# Recognizing an acidic helical face on a CopG domain protein

A surface that mixes charged and greasy side chains poses a double problem: a partner must cover the nonpolar patches without stranding the charges beside them. The target, a ribbon-helix-helix CopG domain-containing protein, presented such a surface to an 80-residue minibinder.

Target sequence: MTSDARFVIISGQESLSDLHEMLLDVDRHLKLSRFALVTLLRRYLEDHISAEGVVDLMEALEMNERVNVDTPRDVGINDVLFELANPEINGDLTKAKALSLIKTLSSKGDGG

Starting binder: NFLFFFFMILIGEKVLKIFRRVKPEDYEFYESKVKQLESVIKAFEKAEKGEQAKAASAKFLKIIGQLDQLEEELEEEEKQ

This is the structural model for those sequences.
């Protein structure tokens, strides 16, 4: 039996256009990690990418069947993805929200 | 609203089926998804436009699919 390494890990440093193009590739499966989300949020905080760019990307990631959370049941990744992808439910992305989400993604999540 | 009613029935059915099987390590994830479903249903109920209602329905079905995947994994574990 041959192991097949079909997942590409999203680093969070890719350009937004490259990420959207990767999402169009029907043969490519993508892994999303806490590190990638923190990286994207930091780029927003540093004004390298816009709030709208982050939100559009998060919705594309959330709705694409080939995107897999690195740890499938990681509550932090799943909560942040839902928060950012659904501004009509959860409010707009702001610098304050980005800092709060980075804090959430940087904590271990056990001990509560 | 008949669609809102059907969403509530689907949530009740899905919650019961998974609740009986979910392991302690997955309780937080499961609870988070139930809360997300509730939020999406409230957004659907308050949707002012057809596109907002369609978007909320798509989000609802995506989350249901994630719970279906959890259920499928739990069933596979029971076969081992």
């Amino acid at each position: 039996m041959t192991s097949d390494a079909r997942f590409v890990i999203i680093s969070g440093q890719e350009s937004l256009s490259d990420l959207h193009e990767m999402l169009l590739d029907v043969d490519r499966h993508l892994k999303l990690s806490r590190f990638a989300l923190v990286t994207l949020l930091r780029r927003y905080l540093e004004d390298h990418i816009s709030a709208e760019g982050v939100v559009d990307l998060m919705e594309a990631l959330e709705m694409n069947e080939r995107v897999n959370v690195d740890t499938p049941r990681d509550v932090g990744i799943n909560d942040v993805l839902f928060e950012l992808a659904n501004p009509e439910i959860n409010g707009d992305l702001t610098k304050a929200k980005a800092l709060s989400l980075i804090k959430t993604l940087s904590s271990k999540g056990d001990g509560g | 609203n008949f669609l809102f009613f059907f969403f509530m029935i689907l949530i009740g059915e899905k919650v019961l089926k998974i609740f009986r099987r979910v392991k302690p390590e997955d309780y937080e994830f499961y609870e988070s998804k139930v809360k997300q479903l509730e939020s999406v249903i409230k957004a659907f109920e308050k949707a002012e436009k057809g596109e907002q209602a369609k978007a909320a329905s798509a989000k609802f079905l995506k989350i249901i699919g994630q719970l279906d995947q959890l259920e499928e994994e739990l069933e596979e574990e029971e076969k081992q």

All structures were computed, and the effect of each substitution was inferred from them rather than measured.

Initially, binder helix 2 ran from D26 and F29, beside target R73, past Q36 and V40 on target F82, to A43 on target I89. On helix 3, binder K59 and K62 met the acidic stretch around target E59 and E62, while binder L70 and E73 returned to target R73. Each variant was built on the best design so far, called the working design.

## The nonpolar patch and its margins

The variant combining E28->D and A43->K marked a decline in predicted affinity. The shorter D28 only grazed target V75, on which E28 had rested. K43 kept the contact with target I89 and added packing and a backbone hydrogen bond to target E88, yet the pair still lost ground.

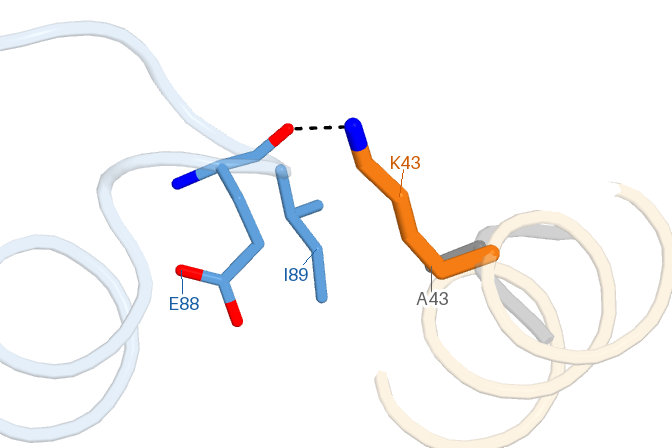
A43->K beside target E88 and I89, with the old side chain gray, the new one orange and target residues blue. Each close-up shows one of several predicted models, with close polar atoms joined by dashes; the discussion ignores those that don't recur across predictions.

Set against the working design, I63->V was predicted to bind less well. Isoleucine had brushed target F82, whereas valine made no lasting contact, suggesting that even this marginal reach mattered.

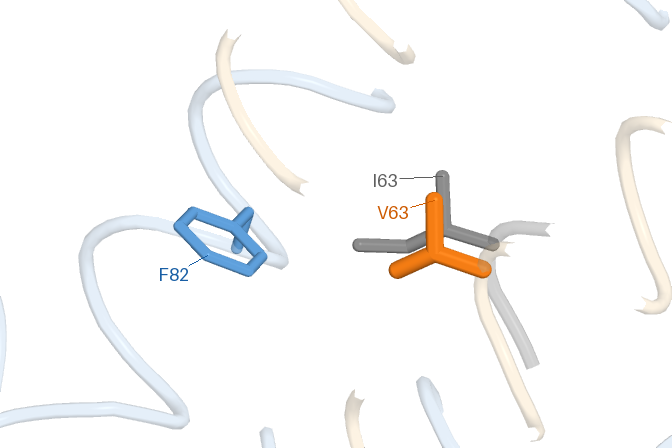
I63->V near target F82.

## The acidic stretch and the arginine loop

K59->D with L70->A was computed to be strongly unfavorable, and the binder could no longer be placed reliably. K59 had formed salt bridges with target E59 and E62 and hydrogen bonds to target N86 and the A85 backbone; L70 had lain against target R73. An aspartate facing glutamates was a plausible cause, though it was not tested alone.

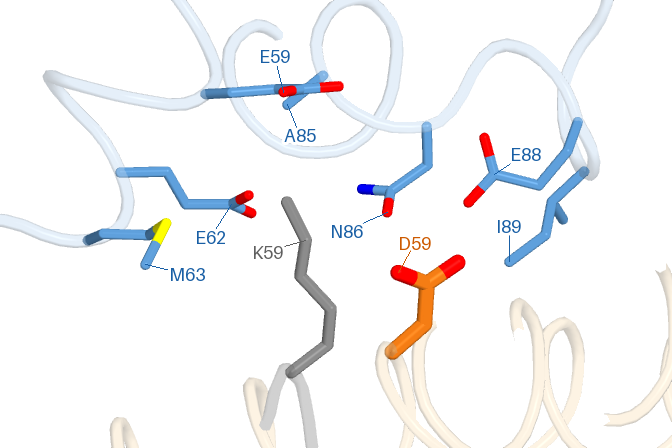
K59->D amid target E59, E62, M63, A85, N86, E88 and I89.

Taken together, F29->M and K62->E appeared to disfavor predicted binding sharply, leaving the binding mode uncertain. F29 had packed against target R73 and N78, while K62 had touched target M63 and hydrogen-bonded to the target's E62 backbone. Losing the ring, reversing the charge, or both could have been responsible.

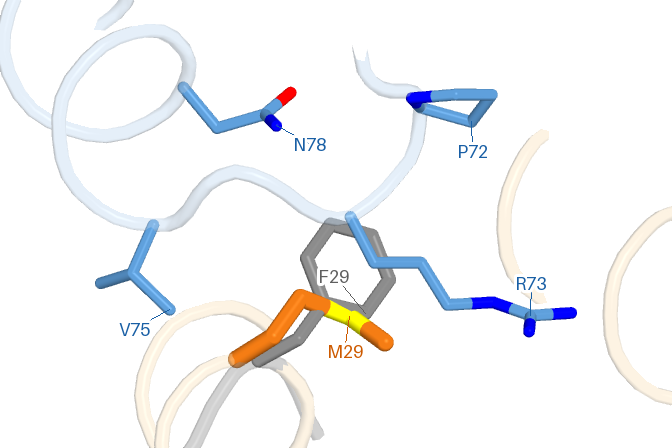
F29->M, laid onto the earlier design's pose, near target P72, R73, V75 and N78.

With Q52->S, the complex was expected to be about as stable as before. Neither side chain engaged the target consistently, and the working design stood.

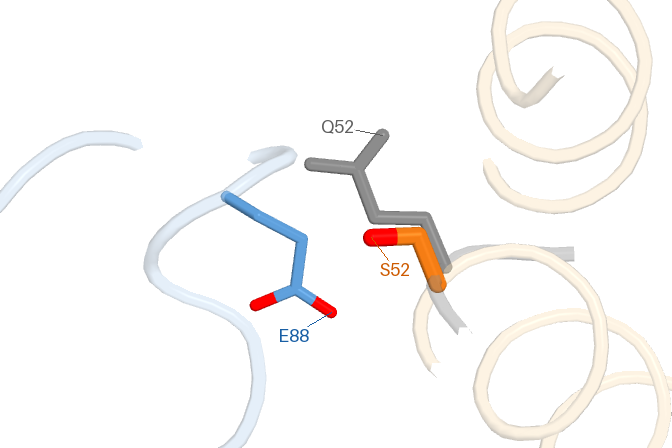
Q52->S near target E88.

With K62->Q, the modelled binder held the target less firmly. Glutamine scarcely reached target E62 and gave up lysine's backbone hydrogen bond and M63 packing. Binder K59 lost its salt bridge to target E59, and packing shifted from target R73 toward V75, F82 and I89. A long, positive side chain seemed better suited to this acidic neighborhood.

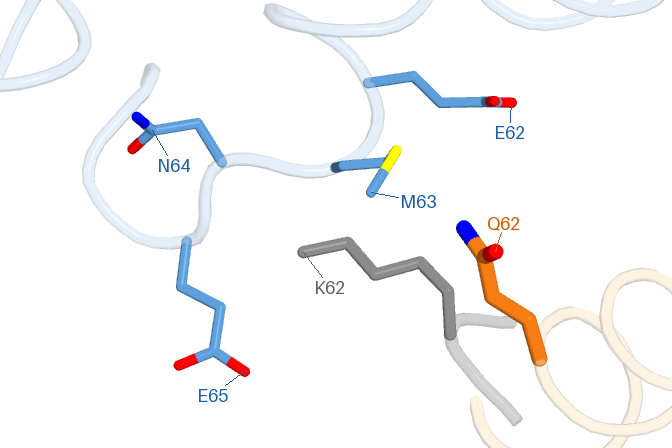
K62->Q beside target E62, M63, N64 and E65.

A55->K improved predicted affinity and entered the working design. Alanine had made no steady contact, but lysine formed salt bridges with target E59 and E88. These apparently outweighed the loss of binder K62's backbone hydrogen bond.

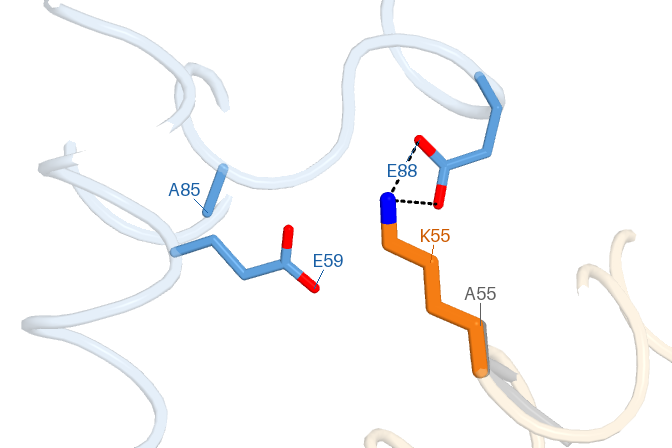
A55->K near target E59, A85 and E88.

The variant carrying F29->L and K59->M was predicted to be far inferior, and no convincing complex emerged. Leucine removed the ring from target R73 and N78. Methionine kept much of lysine's length, but could not reproduce its salt bridges to target E59 and E62.

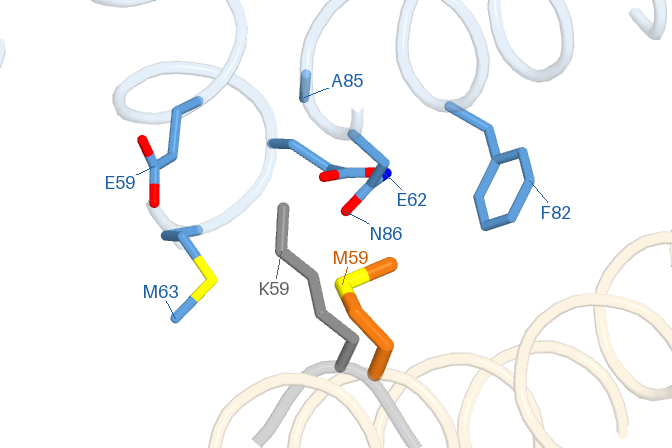
K59->M amid target E59, E62, M63, F82, A85 and N86.

D26->Y, E28->M and E73->W together had essentially no computed effect and were not retained. Both salt bridges to target R73 disappeared, as did binder F29's packing there, and M28 only skimmed target V75. W73 settled against target P72 and binder Q36 hydrogen-bonded to target D79, perhaps compensating.

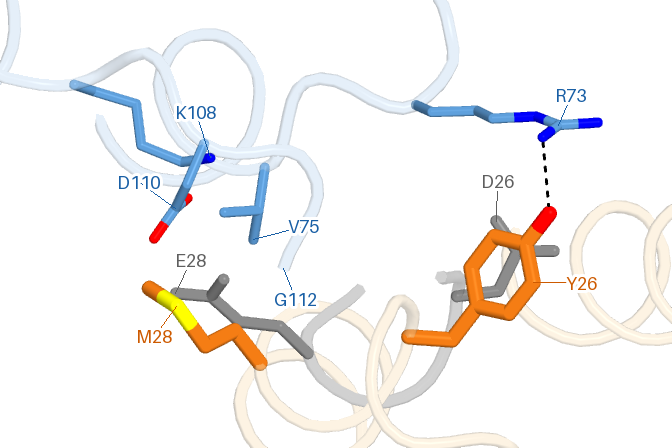
E28->M and D26->Y, shown with target R73, V75, K108, D110 and G112.

As a pair, K55->N and L70->D appeared binding-neutral in the prediction, so the working design was unchanged. Asparagine surrendered the salt bridges to target E59 and E88. Meanwhile, D70 replaced binder E73 as a charge partner of target R73, binder Y30 packed against that arginine, and binder K33 hydrogen-bonded to target N78. Gains at one end may have offset losses at the other.

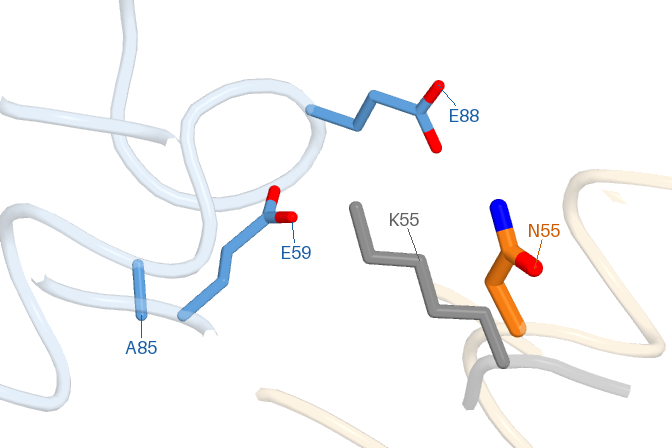
K55->N near target E59, A85 and E88.

With F29->E, Q36->D and K59->A, the complex was expected to be much less stable, and its geometry was left unresolved. The substitutions removed the ring at target R73, the glutamine on target F82 and the lysine between target E59 and E62. They also made the binder more negative opposite an acidic face.

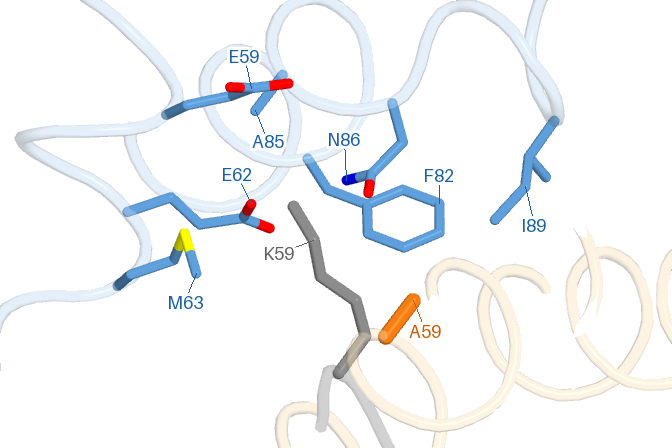
K59->A amid target E59, E62, M63, F82, A85, N86 and I89.

Given D26->W and K62->Y, the modelled binder held the target far less firmly and found no dependable position. Bulky aromatics replaced the aspartate paired with target R73 and the lysine lying on target M63. Since D26->Y had been tolerated in another combination, suspicion fell more on position 62, without proof.

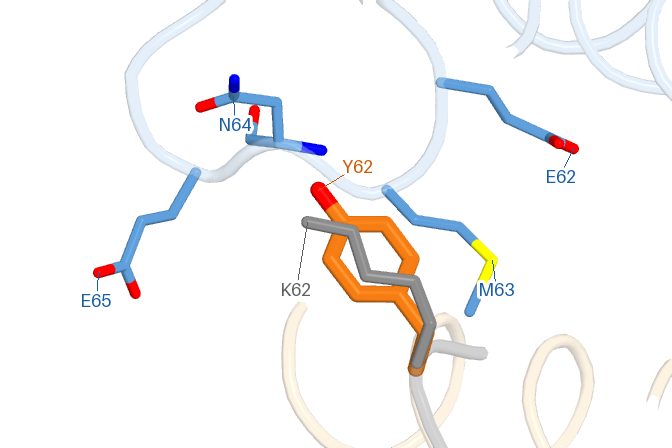
K62->Y beside target E62, M63, N64 and E65.

The combination of E28->A, A56->F and K62->R raised predicted affinity and became the working design. F56 packed against target E88 and I89, which alanine had not reached. R62 kept the positive charge and M63 contact, hydrogen-bonded to the target's E62 backbone and extended to target E65. A28 made only a glancing contact with target V75, and binder K55 lost its bridge to target E59. Either F56 or R62, or both, might have supplied the gain.

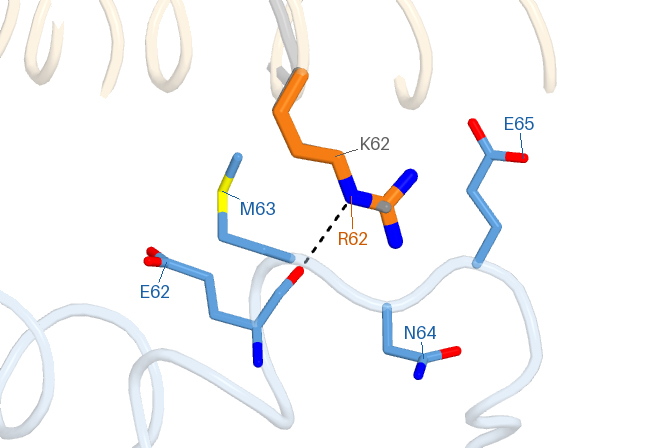
K62->R beside target E62, M63, N64 and E65.

## Helix 2 along the target face

The variant with S32->A, Q36->R and K59->D was predicted to bind far more weakly, with no well-defined arrangement. Alanine could not keep serine's hydrogen bond to target D79, arginine replaced the glutamine on target F82, and aspartate again stood in for the lysine that had paired with target glutamates.

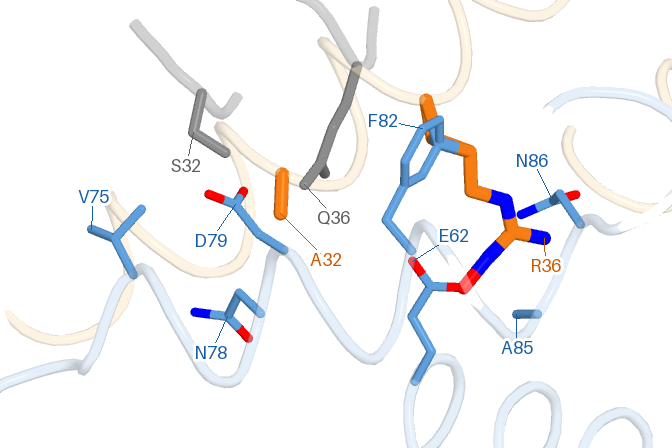
Q36->R and S32->A, shown with target E62, V75, N78, D79, F82, A85 and N86.

Q36->I alone was computed to be unfavorable. The binder shifted, with isoleucine contacting target I89 instead of F82, and binder D26 and F29 leaving target R73. New packing by binder F29 and K33 apparently did not make up for this. Glutamine may have helped keep the helix in register.

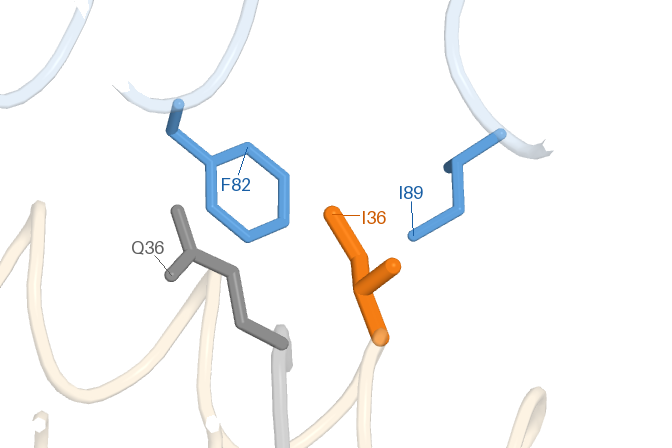
Q36->I near target F82 and I89, with the old binder laid onto the new pose.

Together, F29->Y and S39->A appeared to favor predicted binding, and both were kept. Tyrosine preserved the ring's packing on target R73 and N78, while alanine retained serine's contact with target I89 but not F82. The contacts did not explain the gain, although alanine generally favors helices more than serine does.

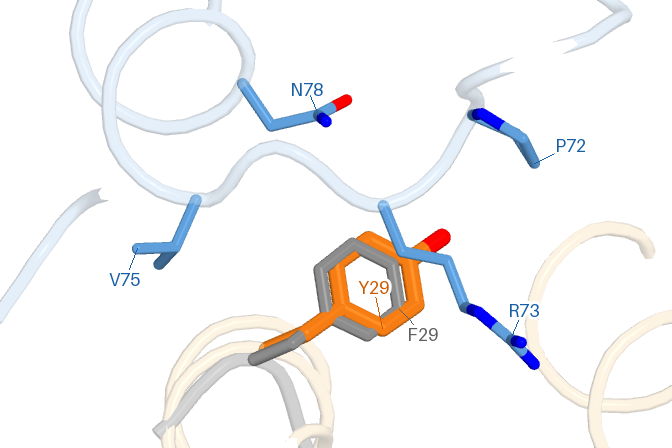
F29->Y near target P72, R73, V75 and N78.

## The assembled interface

The best design carried E28->A, F29->Y, S39->A, A55->K, A56->F and K62->R. It was predicted to bind far better than the starting binder, with a confidently modelled interface.

Final binder: NFLFFFFMILIGEKVLKIFRRVKPEDYAYYESKVKQLEAVIKAFEKAEKGEQAKKFSAKFLRIIGQLDQLEEELEEEEKQ

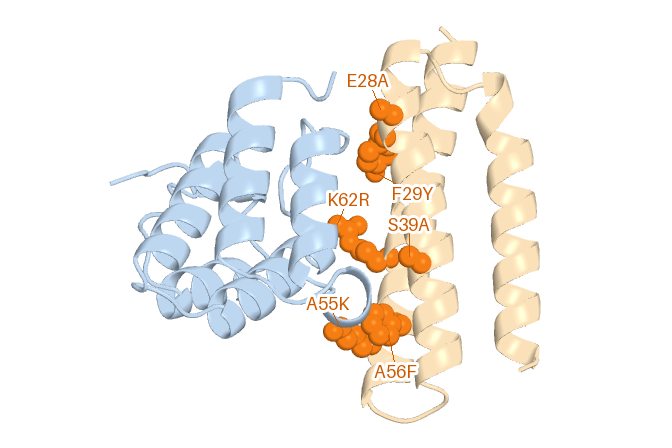
The final complex, with the target pale blue, the binder pale orange and side chains that differ from the start as orange spheres.

The predictions favored long, positive side chains along helix 3: binder K55 at target E88, K59 between target E59 and E62, and lysine or arginine at binder position 62, over target M63. Every variant lacking K59 fared far worse, although each also carried other substitutions.

Around target F82 and I89, they favored binder Q36, V40 and I63, and the best design added A39 and F56 while keeping A43. At target R73 and N78, they favored an aromatic ring at binder position 29, though this too was never isolated. The acidic partners of target R73 seemed more negotiable. The changes to avoid were neutral or acidic residues at binder positions 59 and 62, loss of the ring at 29, isoleucine at 36 and shortening of the side chain at 63.